Student: The target is a VapC family toxin from a type II toxin-antitoxin system of Pseudomonadota.

Target sequence: MIGLDTNVLVRLLTADDENQLEAATRMMTPFEGIAHSFYINDMVLVELVWVLRRLYGFAREDCLLAIQALLNSDAYAFEDRARLAVILNLCKEQEHDFADAMIVFKNTAASCEYTATFDKAMSGLLYVKVI

Starting nanobody, numbered sequentially: QVQLQESGGGLVQAGDSLRLSCTTSGSNLPIFIMGWFRQAPGEEREFGASIRNNGKTNYADSVKGRFTISRDNAKNTVYLQMNSLKAEDTAVYYCAAKLLQFGLRADDYDYWGQGTQVTVSS

In silico complex, binder last:
């Protein structure tokens, strides 16, 4: 199982550097058809959305489509696939920020009583306290 | 919701040309890698052609030199120009879309059209 850095996923989604895209696909080709070959941690997912939004001008909905594409493939492994699927669906239905939802859900999974924040927009997520 | 719709199929003679169209809705075409697949009766879907979001193309050996894939992002449309058609090109042709540049297999594509029949008589 191979861990993926954010810039590998960016090459696969944007194709903005041909040499790096070719290198990534060449590394990945021997694992084609093998389940859970590429590991994507939660830090990479949050950074990917930020990079696609800020540096590549992806709309919010297009970033959510990118995360859905990763979830739809059994080639990728995640820290918690079920949690990621819940977060993604919540972000599609209730317009929560992906990074905010990731923060709150991971804090809840670590048995935090609540997530403290200054951001009033986060108050729609469960177990959040605006201070 | 992403939706794909093919058009332009039909009955033609061997040696003729035909142009298929695929219109996308529910998302931005420029973020997708678009592909054309085909399925003859009793066979699995096979890759025909793909076009990246940057316009670069890839072709199966069986259609290389005869088929040309192109995209018009302003019209949210992808085209397959099929020239010098042969009886073995008879199939249902499917438009497909994915966001990741990796993989040519049908399983790597997330969104599919309903298909359009192309029949080439000899």

Tutor: Every structure and effect here is a prediction, and none is a measurement.

Student: What does Lys56Glu do in the nanobody's CDR2?

Tutor: The starting design has no reliable placement on the target, so Lys56 has no known partners. Predicted binding is weaker with glutamate. The variant cannot be placed either, so contacts offer no explanation.

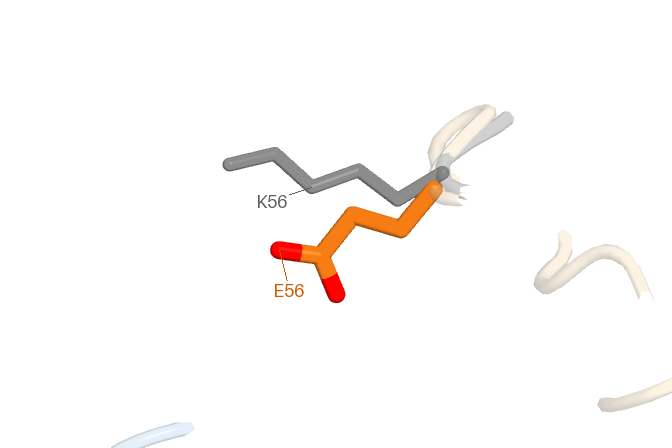
Lys56Glu, with the old binder overlaid on the new pose and no target residue near enough to draw; close-ups show old side chains gray, new ones orange and target residues blue. These views use one predicted model apiece and draw its polar contacts as dashes; a bond that most other predictions lack is treated as absent in the text.

Student: And Arg105Val, in CDR3?

Tutor: Arg105's partners are likewise unknown. This variant is predicted to bind worse, and its position remains uncertain. The starting design stays the parent.

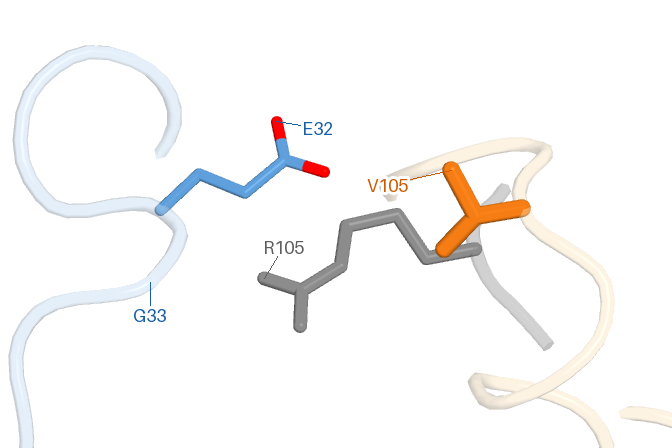
Arg105Val, with target Glu32 and Gly33.

Student: What about Leu99Met, also in CDR3?

Tutor: Leu99 has no dependable contacts to compare. Predicted binding is much stronger, and this becomes the parent. The nanobody now takes a definite pose, with Met99 against target Leu13, Leu65 and Ala66. Methionine's longer, flexible side chain may fit this nonpolar helical surface better.

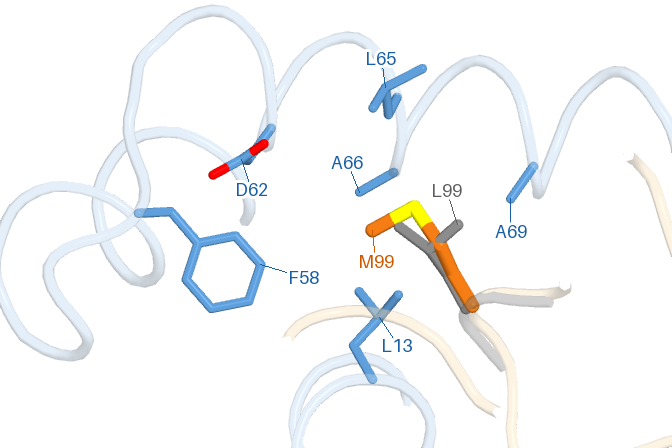
Leu99Met, with target residues including Leu13, Leu65 and Ala66.

Student: How does Leu100Val/Phe102Ile fare?

Tutor: In CDR3, Leu100 rests against target Leu12, Leu13, Ala69, Leu70 and Tyr76, and Phe102 against target Met28, Thr29 and Glu32. The modelled interface improves, and both mutations are kept. Val100 only grazes target Leu12 and Leu13, while Ile102 meets target Leu12 and Leu21. Binder Asn53 and Asn54 gain hydrogen bonds to the backbone of target Thr14 and Ala15, though binder Ser27 loses one to target Asp62. The gain may come from this reseating, but neither mutation can be credited alone.

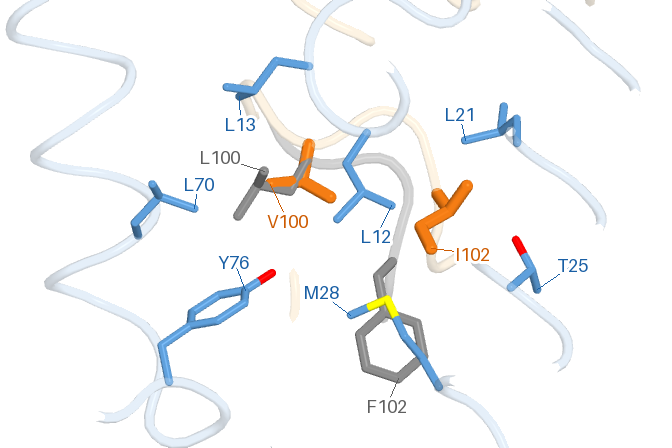
Leu100Val/Phe102Ile, with target residues including Leu12, Leu13, Leu21 and Met28.

Student: What happens with Asn53Leu/Arg105Glu?

Tutor: Asn53, in CDR2, has that bond to target Thr14, and Arg105 forms a salt bridge with target Glu32. The pair is predicted to be very harmful, and the pose becomes unreliable. Leucine's side chain cannot hydrogen-bond, and glutamate would face a like charge, so either could be responsible.

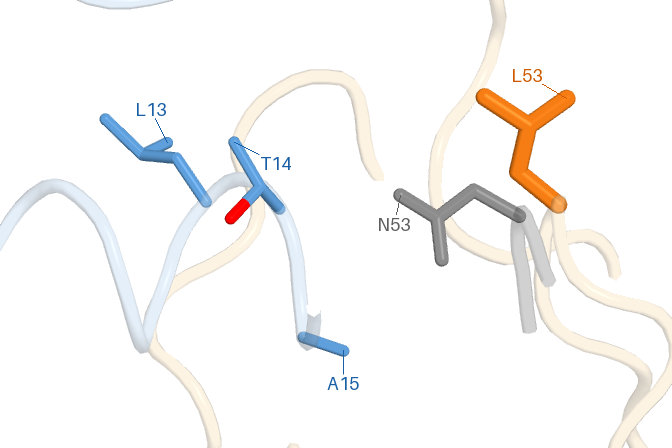
Asn53Leu overlaid on the parent's pose, with target Leu13, Thr14 and Ala15.

Student: And Asn28Pro/Ile31Leu/Asn53Leu?

Tutor: In CDR1, Asn28 brushes target Asp62 and Leu65, and Ile31 lies against target Phe58 and Asp62. Asn53 bonds to target Thr14. Predicted binding is much weaker, again without a trustworthy pose. Asn53Leu is shared with the previous trial, which makes it a suspect, but proline could also distort CDR1.

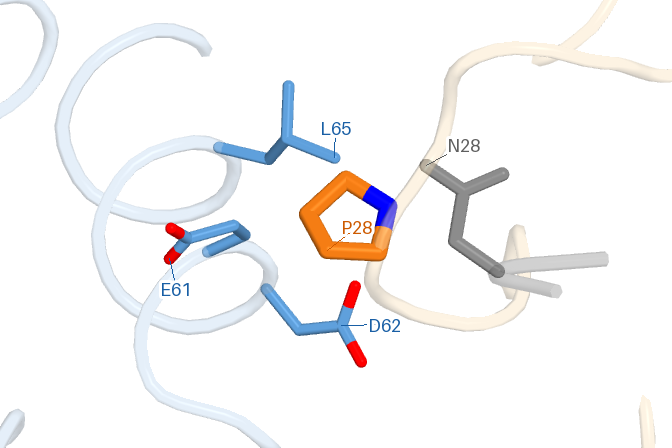
Asn28Pro overlaid on the parent's pose, with target Glu61, Asp62 and Leu65.

Student: What does Asp107Arg do?

Tutor: Asp107, in CDR3, has no lasting contact with the target. The mutation is computed to be unfavorable, so the parent stays. Arg107 does form a salt bridge with target Asp74, which leaves the decline unexplained. An added charge pair need not improve the whole interface.

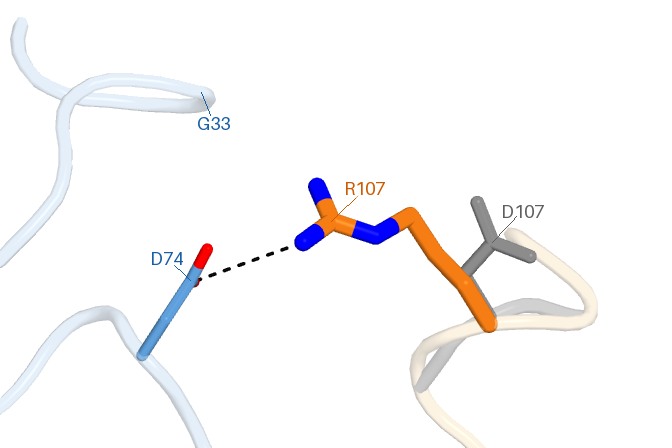
Asp107Arg, with target Gly33 and Asp74.

Student: How about Ile33Ser/Val100Leu/Asp107Arg?

Tutor: Neither Ile33, in CDR1, nor Asp107 steadily touches the target, and Val100 just reaches target Leu12 and Leu13. This variant is predicted to bind much better, and all three mutations enter the parent. Leu100 nestles against target Leu12, Leu13 and Tyr76, Arg107 skims target Gly33 and Asp74, and Ser33 makes no lasting contact. Fuller packing at 100 is a plausible reason, though Ser33 might help indirectly by shaping the loops. Since Asp107Arg alone is predicted to be harmful, it may simply be carried along.

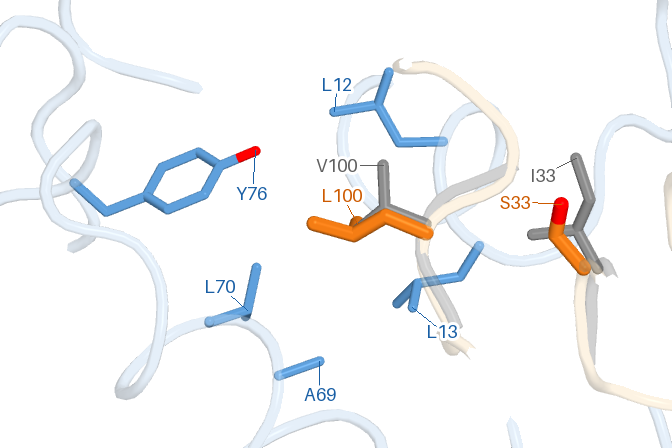
Ile33Ser/Val100Leu, with target residues including Leu12, Leu13 and Tyr76.

Student: What comes of Leu100Ile/Gln101Ala/Ile102Leu?

Tutor: All three parent residues touch target Leu12. Leu100 also meets target Leu13 and Tyr76, Gln101 target Leu13 and Ala15, and Ile102 target Leu21. The modelled interface deteriorates sharply. Ile100 touches only target Ala69. Ala101 keeps glutamine's backbone hydrogen bond to target Leu12 but loses its packing, while Leu102 adds target Thr25. Binder Met99 also loses target Ala69, and binder Asp110 its packing against target Asn72. Thinner coverage of target Leu12 and Leu13 may be the cost, though the mutations cannot be separated.

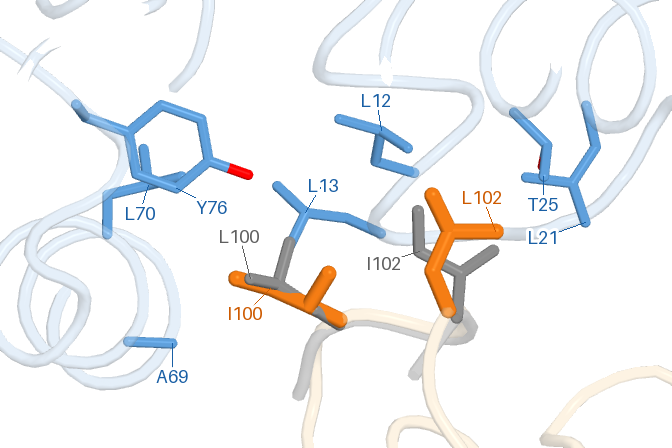
Leu100Ile/Gln101Ala/Ile102Leu, showing positions 100 and 102 with target residues including Leu12, Leu13, Leu21 and Ala69.

Student: And Asn28His/Asn54Trp?

Tutor: In this parent, Asn28 hydrogen-bonds to target Asp62, and Asn54, in CDR2, to the backbone of target Ala15. Predicted binding is weaker. His28 keeps its bond and adds contact with target Leu65, while Trp54 leans on target Ala15 and bonds to the Thr14 backbone instead. The contacts do not clearly explain the loss, though tryptophan may be too bulky here.

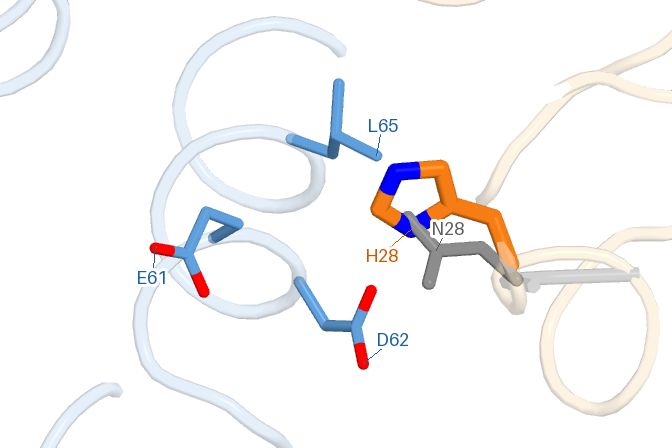
Asn28His, with target Glu61, Asp62 and Leu65.

Student: What about Arg52Leu/Asp110Ser?

Tutor: Arg52, in CDR2, forms a salt bridge with target Glu18, and Asp110, in CDR3, hydrogen-bonds to target Asn72. The pair is computed to be unfavorable. Leu52 makes only glancing contact with target Leu21, and Ser110 has no steady partner. Losing these polar links probably outweighs small gains elsewhere, such as binder Ile102 reaching target Met28.

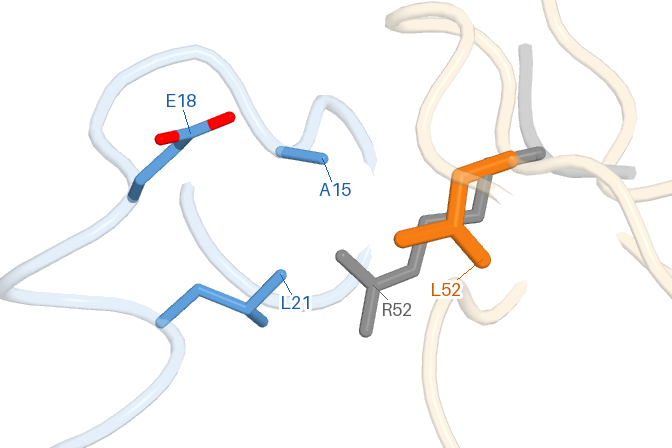
Arg52Leu, with target Ala15, Glu18 and Leu21.

Student: How does Ile102Gly/Ala106Pro turn out?

Tutor: Ile102 sits against target Leu12 and Leu21, while Ala106, also in CDR3, has no regular partner. The variant is predicted to bind far worse. Neither new residue holds a contact, and binder Asp110 loses its packing against target Asn72. Glycine probably leaves the two leucines uncovered, but both mutations could also reshape the loop.

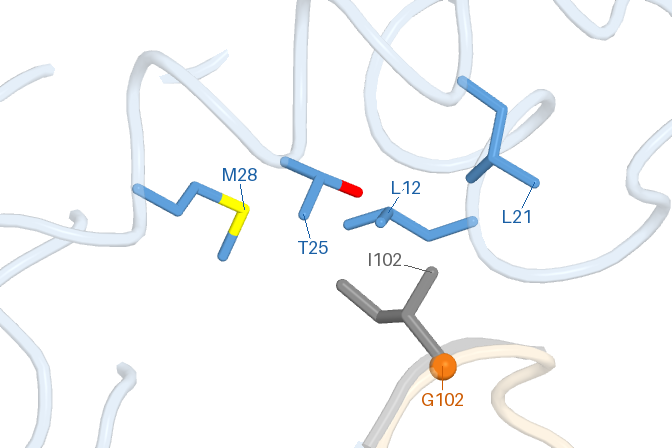
Ile102Gly, with target Leu12, Leu21, Thr25 and Met28.

Student: What does Ile31Thr do?

Tutor: Ile31 touches target Phe58 and Asp62. The mutation is predicted to be harmless, with no clear gain, so the parent stays. Thr31 keeps both contacts, while binder Phe32 gains target Leu65 and binder Met99 gains target Asp62. Threonine is branched like isoleucine, which may be enough on this partly polar surface.

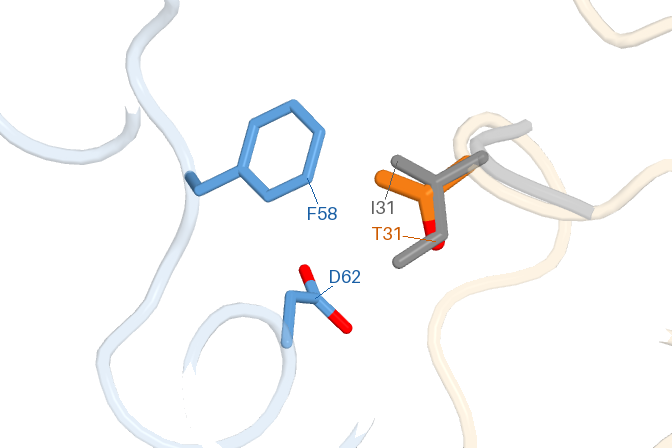
Ile31Thr, with target Phe58 and Asp62.

Student: And Leu100His?

Tutor: Leu100 contacts target Leu12, Leu13 and Tyr76. Predicted binding is about the same, and leucine is retained. His100 gives up the two leucines, lies against target Ala69 and Tyr76, and hydrogen-bonds to that tyrosine. The new interactions seem to offset the lost ones, so this position need not be purely hydrophobic.

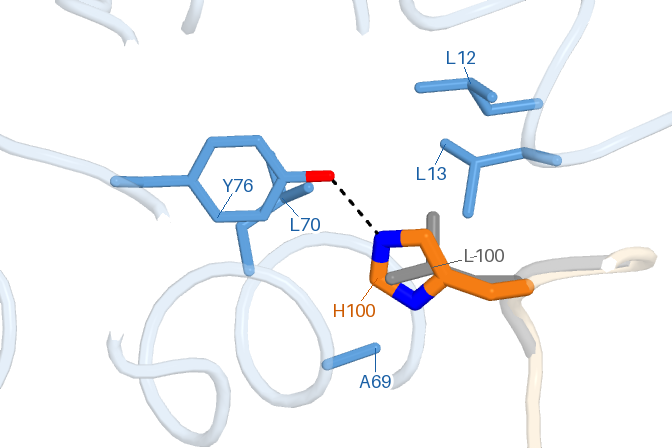
Leu100His, with target residues including Leu12, Leu13, Ala69 and Tyr76.

Student: What happens with Ile31Phe/Met99Leu/Leu100Glu?

Tutor: Ile31 meets target Phe58 and Asp62, Met99 target Leu65, Ala66 and Ala69, and Leu100 target Leu12, Leu13 and Tyr76. The modelled interface deteriorates. Phe31 keeps both partners, but Leu99 loses target Ala69. Glu100 touches and hydrogen-bonds to target Tyr76 while leaving the leucines, and binder Gln101 loses its packing against target Leu12. Histidine makes a similar trade without penalty, so glutamate's charge or the shorter reach at 99 may matter, though neither is isolated.

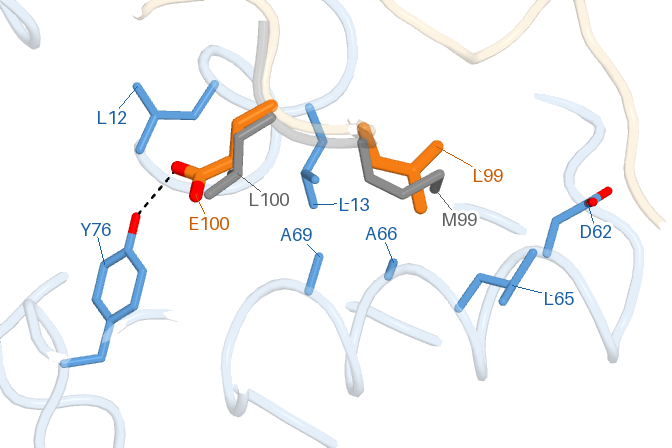
Ile31Phe/Met99Leu/Leu100Glu, showing positions 99 and 100 with target residues including Leu13, Leu65, Ala69 and Tyr76.

Student: Which design is best overall?

Tutor: The current parent, which carries Ile33Ser/Leu99Met/Phe102Ile/Asp107Arg, with position 100 back to leucine. It is predicted to bind far better than the start, in a well-defined pose.

Final sequence: QVQLQESGGGLVQAGDSLRLSCTTSGSNLPIFSMGWFRQAPGEEREFGASIRNNGKTNYADSVKGRFTISRDNAKNTVYLQMNSLKAEDTAVYYCAAKMLQIGLRARDYDYWGQGTQVTVSS

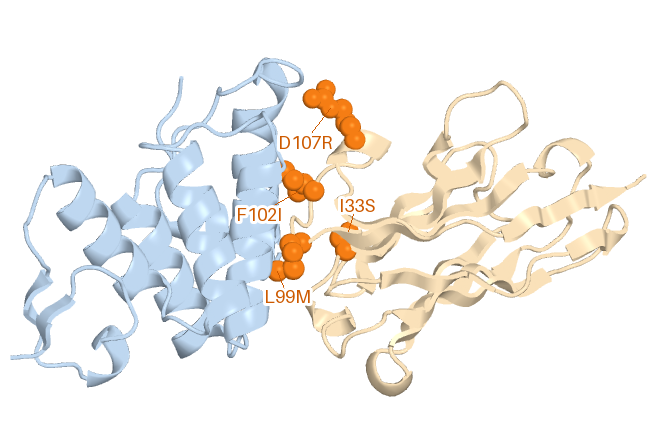
The final complex, with the target pale blue, the binder pale orange and side chains that differ from the start as orange spheres.

Student: So what does this target want from a binder?

Tutor: The predictions favor a mostly nonpolar CDR3 core. Met99, the one gain traced to a single mutation, covers target Leu65, Ala66 and Ala69. Leu100, Gln101 and Ile102 gather around target Leu12, reaching on to target Leu13, Leu21 and Tyr76. Histidine also serves at 100, and either isoleucine or threonine at 31.

Around that core, the predictions favor polar partners. Binder Arg52 and Lys56 pair with target Glu18, and binder Arg105 with target Glu32. Binder Asn53 and Asn54 bond to the backbone of target Thr14 and Ala15, binder Asn28 to target Asp62, and binder Asp110 to target Asn72.

They argue against removing the positive charges facing those glutamates, replacing the CDR2 asparagines with large hydrophobic residues, or trimming the side chains at 101 and 102. Most of these warnings come from combined mutations, so the blame on any one position is tentative.